Q: A tyrosine in a loop, close to a short helix, marks this site on the target, a calcium-binding protein. The binder is a nanobody.

Target sequence: MAYSTSNPPVLITQGIAGFRIWKYESVDAATLVRVSGYFTNGWQLGMRANDIVFVTDTDSSNGTTIHTVNSASSSGVDLTDGLAVGTTDTD

Starting binder sequence: EVQLVESGGGVVQPGGSLRLSCAASGSILRIDASAWYRQAPGKQRELVALIDKKGFTDSADSVKGRFTISRVNAKDTVYLQMNSLRPEDTALYYCYMLILSDGGYYHYWGQGTLVTVSS

The predicted pose of the binder on its target:
Amino acid sequence: MAYSTSNPPVLITQGIAGFRIWKYESVDAATLVRVSGYFTNGWQLGMRANDIVFVTDTDSSNGTTIHTVNSASSSGVDLTDGLAVGTTDTD
Amino acid sequence: EVQLVESGGGVVQPGGSLRLSCAASGSILRIDASAWYRQAPGKQRELVALIDKKGFTDSADSVKGRFTISRVNAKDTVYLQMNSLRPEDTALYYCYMLILSDGGYYHYWGQGTLVTVSS
Repeated sequence: MAYSTSNPPVLITQGIAGFRIWKYESVDAATLVRVSGYFTNGWQLGMRANDIVFVTDTDSSNGTTIHTVNSASSSGVDLTDGLAVGTTDTD
Repeated sequence: EVQLVESGGGVVQPGGSLRLSCAASGSILRIDASAWYRQAPGKQRELVALIDKKGFTDSADSVKGRFTISRVNAKDTVYLQMNSLRPEDTALYYCYMLILSDGGYYHYWGQGTLVTVSS
């Protein structure tokens, strides 16, 4: 299910010094979530360039990627491609 | 306003192939992503495959190597080639597009096309 404003990214920091960290969980792959415009209300929620977003794909064994907000405006929010958090546990 | 119309669904035997098509019409400035989702009876809708505006593709692990999403020459049409079909691929398949139009980005959905895989 694609983005809905009823399942928004959630701010998990106080946003001090213009720095914010967000969490977003959905069944959508990070490769879709990062496409410009995916978060239709991201600007209104307070997302700004250089914020950090943790994206978890609940369909993919809860795989998580870490993204920077590449650009943000009232017309759209774009995430960088992201960095996968490793899921391998060899110990 | 944008409308998405799917076609190509049907009944096929296990191991068979189908090609789904989705055509968009209306006021479109740019299509930034296209995808196929599917929903089997009693299950949540799941993302099957996507293609972005630069041609990057990704697909669910359950269909990797069997399904291919494609788009022809920046047309408003996206395809899903489904090979080596299995009974568990039986579902209503939905086209999705993330479209830039006047006023910003919008998420659009088709009405769905049924794929049944049975002997």

How do they meet?

A: All structures and outcomes here come from computation, with nothing measured experimentally. Numbering runs sequentially along each chain, without an antibody scheme.

That tyrosine, target Y38, meets binder L98 and H107 of CDR3. Binder L50, F56 and D58 of CDR2 gather around target T31 in the helix, while binder A33 of CDR1 rests against target V35. The framework reaches target M1, A2, D28 and A29.

Q: What happens if the binder takes D to S at position 32, A to I at position 33 and Y to W at position 96?

A: Predicted binding is greatly reduced. Originally, D32 in CDR1 grazes target V35 and S36, A33 meets target V35, and Y96 in CDR3 contacts target A2 and L32. The variant has no reliable pose, so its contacts cannot single out a cause.

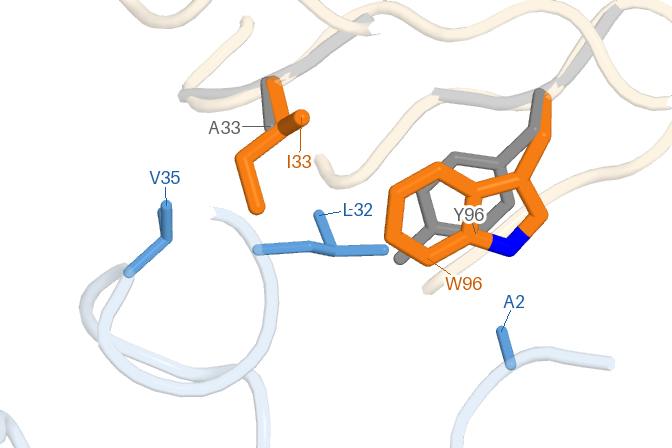
A to I at position 33 and Y to W at position 96 are overlaid on the earlier pose near target A2, L32 and V35, with old side chains gray, new ones orange and target residues blue. Here and below, any dashes link polar atoms that lie close in one sampled model; some don't hold up in repeat predictions, and the text doesn't count them.

Q: What about A to S at position 33, F to Y at position 56, D to N at position 58 and L to F at position 98?

A: Computed binding goes down sharply. The replaced residues cover target T31, V35, G37 and Y38, and binder D58 hydrogen-bonds to that threonine. With both helix and loop contacts altered and no dependable pose, the blame cannot be divided.

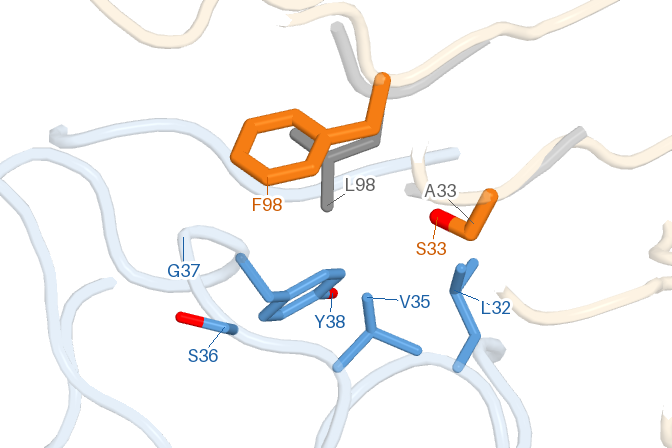
L to F at position 98 and A to S at position 33 are overlaid near target V35, G37 and Y38.

Q: And H to D at position 107 alone?

A: Predicted binding is greatly reduced. In CDR3, H107 lies against target Y38 and hydrogen-bonds to its backbone. The variant cannot be placed with confidence, but a short, charged aspartate is plausibly a poor substitute for a ring that does both jobs.

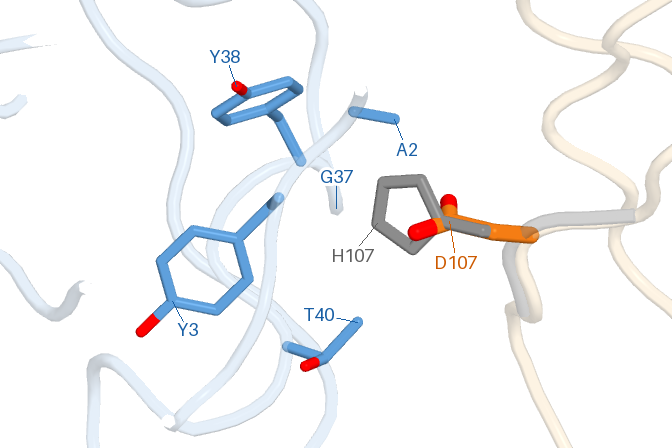
H to D at position 107 is overlaid near target Y3, G37, Y38 and T40.

Q: What does D to N at position 32 do?

A: Predicted binding is improved, and this variant becomes the incumbent, the design that further mutations build on. Where aspartate only brushes the target, asparagine hydrogen-bonds to the backbone of target S36. Its amide can donate a hydrogen bond, unlike the similarly sized carboxylate, which may explain the gain. Binder Y105 also picks up target S75 and G76.

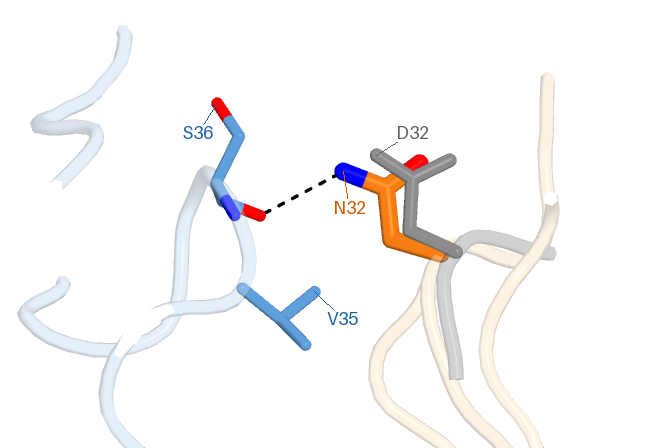
D to N at position 32 is shown beside target V35 and S36.

Q: How about A to N at position 33, L to F at position 50, F to G at position 56 and Y to E at position 105?

A: Computed binding goes far down. In the incumbent, A33 touches target V35, the CDR2 pair covers the helix, and Y105 meets target G37, S75 and G76. No trustworthy pose emerges, so lost packing is only a possible explanation.

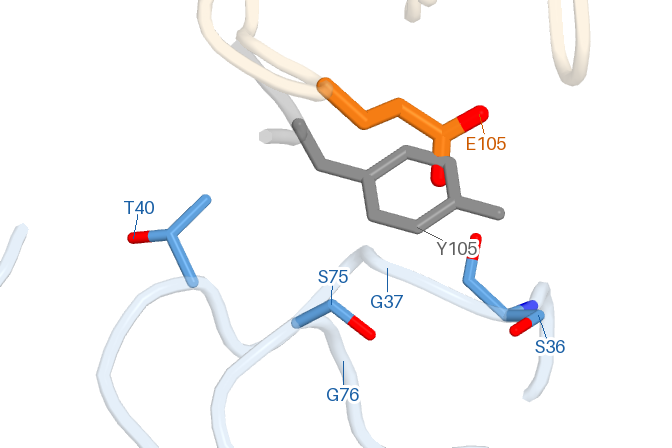
Y to E at position 105 is overlaid near target G37, S75 and G76.

Q: What comes of N to Y at position 32?

A: Predicted binding is greatly reduced. Tyrosine lies against target V35 and S36, but the backbone hydrogen bond disappears. This CDR1 position seems to need a compact, well-placed polar group more than added surface.

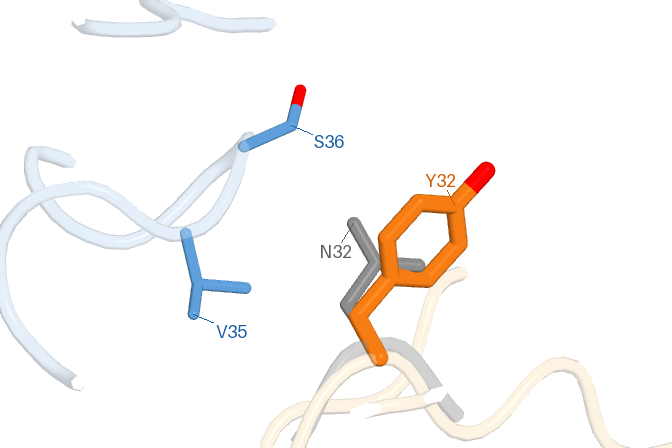
N to Y at position 32 appears with target V35 and S36.

Q: And N to D at position 32, S to D at position 34, K to R at position 53 and D to R at position 102?

A: Computed binding goes down steeply, with no reliable pose. The asparagine that bonds to target S36 is gone, while the other residues, one in each CDR, have no steady target contact in the incumbent. The starting design docks with D32, so that reversal probably is not the whole cause.

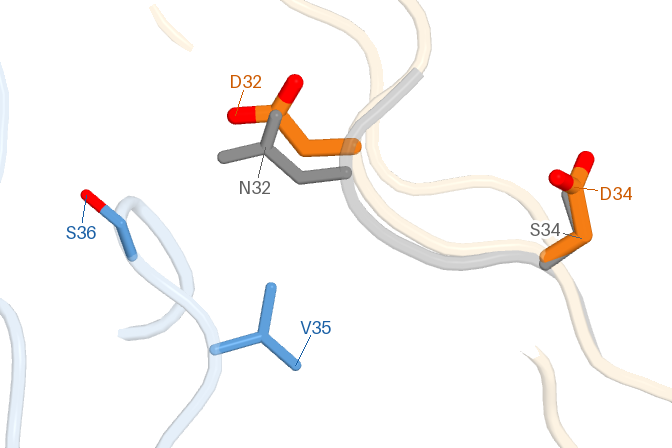
N to D at position 32 and S to D at position 34 are shown near target V35 and S36.

Q: What about N to Y at position 32, L to Y at position 50 and Y to F at position 96?

A: Predicted binding is again greatly reduced. Binder L50 normally contacts target T31 and L32, and binder Y96 reaches target A2, but the variant's placement is uncertain. Tyrosine at position 32 is costly alone, so little can be concluded about its companions.

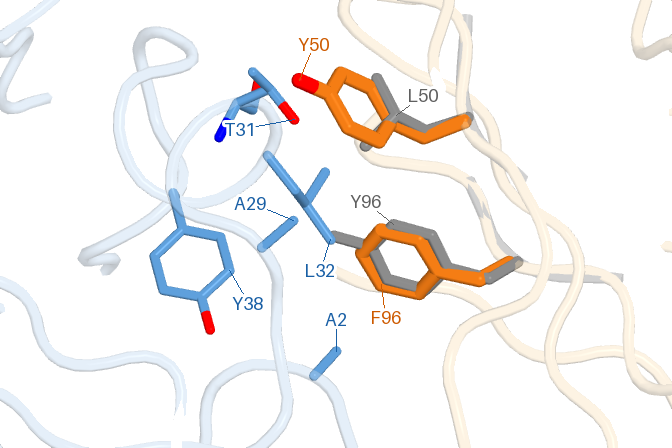
L to Y at position 50 and Y to F at position 96 are overlaid near target A2, T31 and L32.

Q: How does Y to F at position 105 fare?

A: Predicted binding is essentially unchanged, and the incumbent stays. The CDR3 ring keeps target G37 but loses target S75 and G76, while framework W109 gains target M1. The hydroxyl appears dispensable.

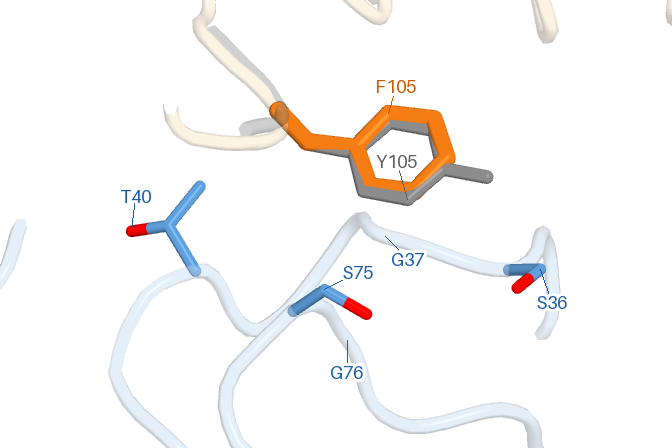
Y to F at position 105 is drawn with target G37, S75 and G76.

Q: And D to Y at position 102?

A: Computed binding holds about level, so the mutation is not kept. Neither side chain at this CDR3 position steadily touches the target, which likely explains why trading a charge for a ring matters so little.

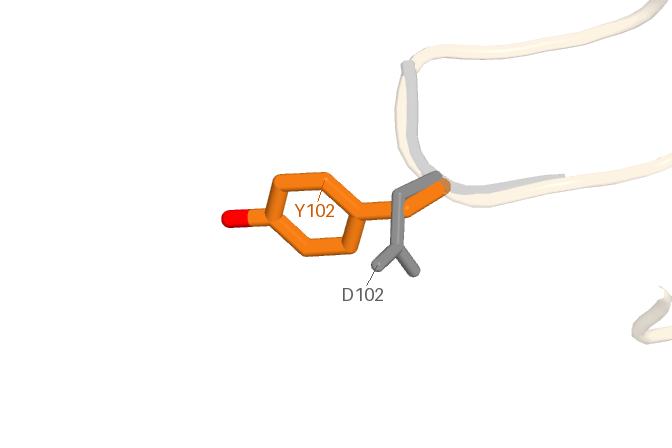
D to Y at position 102 is shown with no target residue near enough to draw.

Q: What follows from N to K at position 32, A to R at position 33, D to E at position 52 and F to N at position 56?

A: Predicted binding is reduced by a wide margin. In the incumbent, N32 bonds to target S36, A33 meets target V35, D52 in CDR2 skims that valine, and F56 covers target T31. Long, charged side chains may crowd the CDR1 contact, though there is no dependable pose to confirm it.

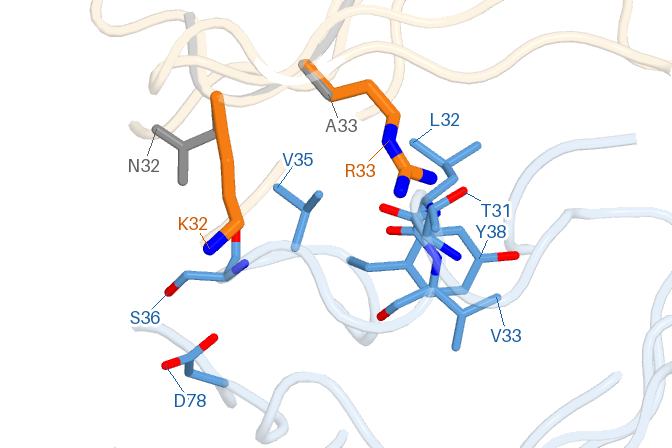
A to R at position 33 and N to K at position 32 are overlaid near target V35, S36 and Y38.

Q: How about A to F at position 33, D to N at position 58 and Y to N at position 105?

A: Computed binding goes down heavily. The original residues contact target V35, T31 and the G37 and S75 region respectively, and the new contacts cannot be established. Phenylalanine may be too large for alanine's place, but that mutation is not isolated.

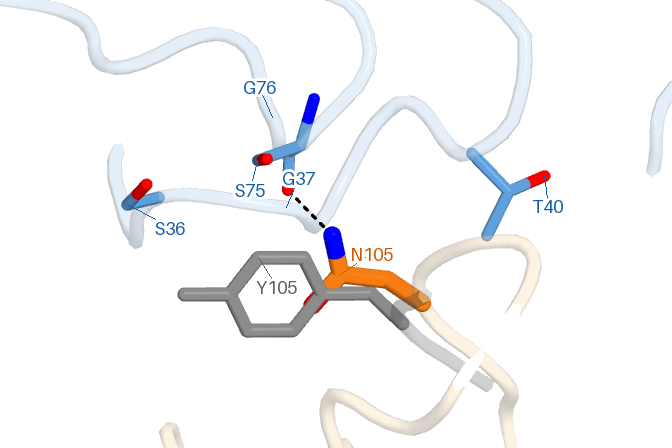
Y to N at position 105 appears beside target G37, S75 and G76.

Q: And S to T at position 34, L to I at position 98 and Y to F at position 105?

A: Computed binding goes up, making this the new incumbent. Binder T34, like the serine, has no steady target contact. Binder I98 keeps target G37 and Y38 but releases V35. Binder F105 rests on target S36 and G37, and its backbone hydrogen-bonds to that of target S75.

In the framework, Y37 gains target A2, L47 gains target L32, and R45 forms a backbone-to-backbone bond with target M1. Binder H107 loses target Y3. This spread suggests a small resettling of the interface. Since phenylalanine alone is neutral, the gain presumably involves the other mutations or the combination.

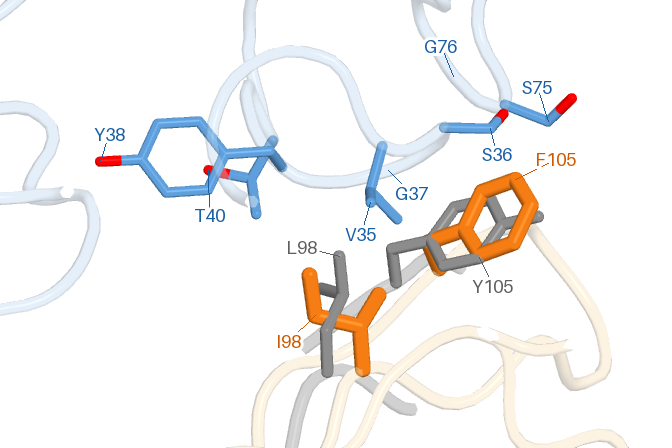
Y to F at position 105 and L to I at position 98 are shown with target S36, G37, Y38 and S75.

Q: What about K to R at position 53, Y to W at position 96, G to H at position 104 and F to P at position 105?

A: Predicted binding is improved, and all four mutations carry forward. Binder R53 still makes no steady contact. Where the incumbent's Y96 meets only target A2, the larger W96 also reaches target L32 and Y38. Binder G104 hardly reaches target S75, whereas H104 hydrogen-bonds to the backbone of target S74.

Binder P105 gives up the backbone bond and target S36 but nestles against target G37, T40 and S75. Binder I98, L100 and H107 gain target V35, S75 and Y3 respectively. Proline may stiffen CDR3 in a useful shape, though no single mutation can take the credit.

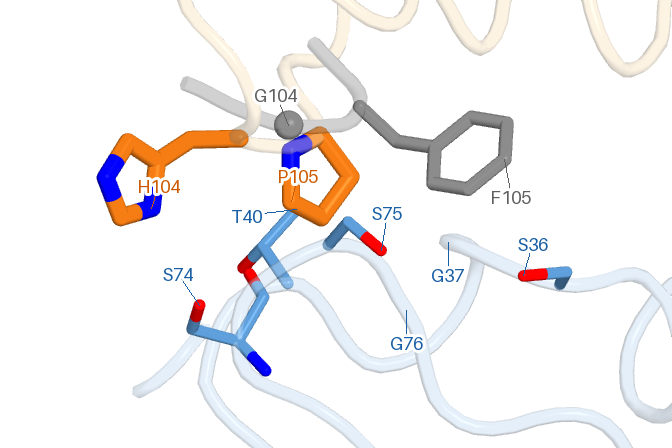
F to P at position 105 and G to H at position 104 are drawn with target G37, T40, S74 and S75.

Q: What does P to N at position 105 do?

A: Predicted binding is reduced, so proline stays. Asparagine keeps target G37 and bonds to the backbone of target S75 through both its backbone and side chain. However, it loses the packing against target T40 and S75, and binder L100 also leaves that serine. Proline's fit or rigidity seems to outweigh the added hydrogen bonds.

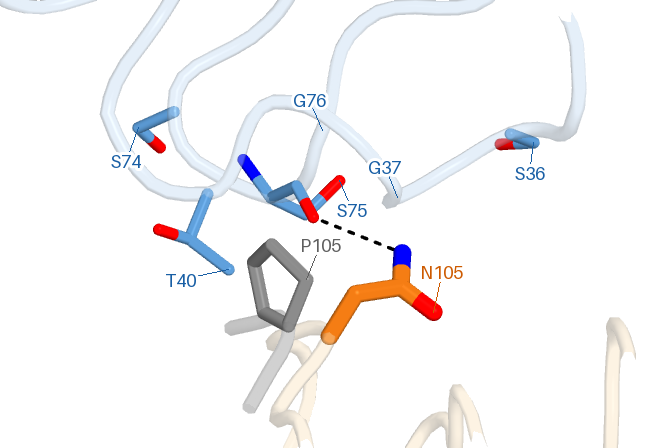
P to N at position 105 is shown near target G37, T40 and S75.

Q: And I to T at position 98?

A: Computed binding goes down sharply. In CDR3, I98 spans target V35, G37 and Y38, and the variant has no convincing pose. Threonine is similarly branched but smaller and polar, suggesting that this patch needs hydrocarbon of about leucine's or isoleucine's size.

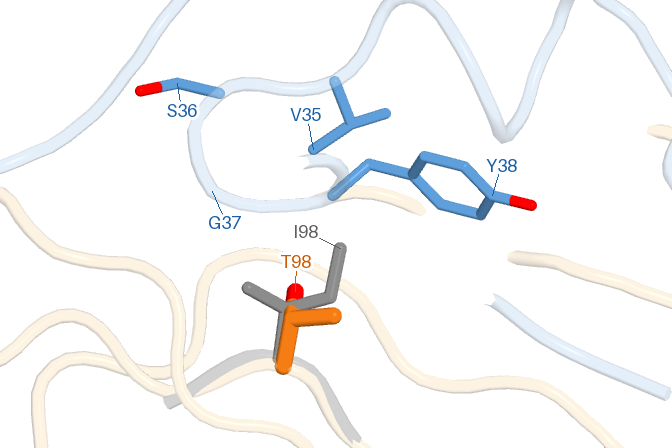
I to T at position 98 is overlaid near target V35, G37 and Y38.

Q: Which design is best overall?

A: It is the incumbent carrying N32, T34, R53, W96, I98, H104 and P105. Its predicted binding is greatly improved over the start, and its interface is modelled with confidence.

Its sequence: EVQLVESGGGVVQPGGSLRLSCAASGSILRINATAWYRQAPGKQRELVALIDRKGFTDSADSVKGRFTISRVNAKDTVYLQMNSLRPEDTALYYCWMIILSDGHPYHYWGQGTLVTVSS

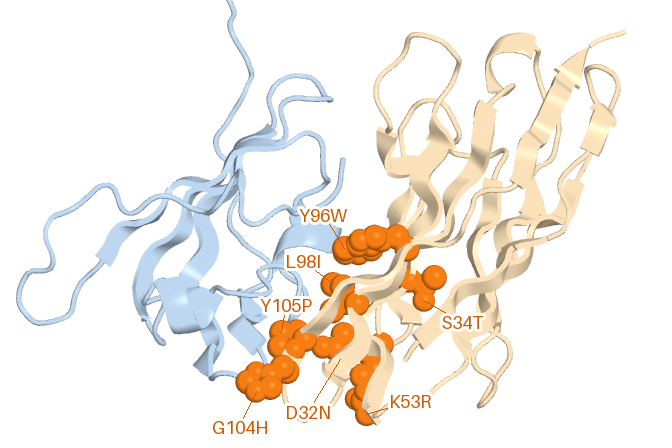
The whole final complex shows the target in pale blue and the binder in pale orange, with side chains that differ from the start as orange spheres.

Q: So what does this target want from a binder?

A: The predictions favor close packing around target V35, G37 and Y38, edged by hydrogen bonds to the target's loop backbones. On the binder, that means leucine or isoleucine at position 98, histidine at 107, asparagine at 32 and proline at 105. Binder W96 and H104 add contacts, though their support comes from a combined variant.

Binder A33 stays against target V35, and binder L50, F56 and D58 against the helix. Every variant altering them has much lower predicted binding, but always alongside other mutations. The framework holds the target's N-terminus and D28, while binder E46 sits near the like-charged target D59, with untested effect.

The predictions disfavor tyrosine at binder position 32, threonine at 98, aspartate at 107, and trading proline's packing at 105 for extra hydrogen bonds.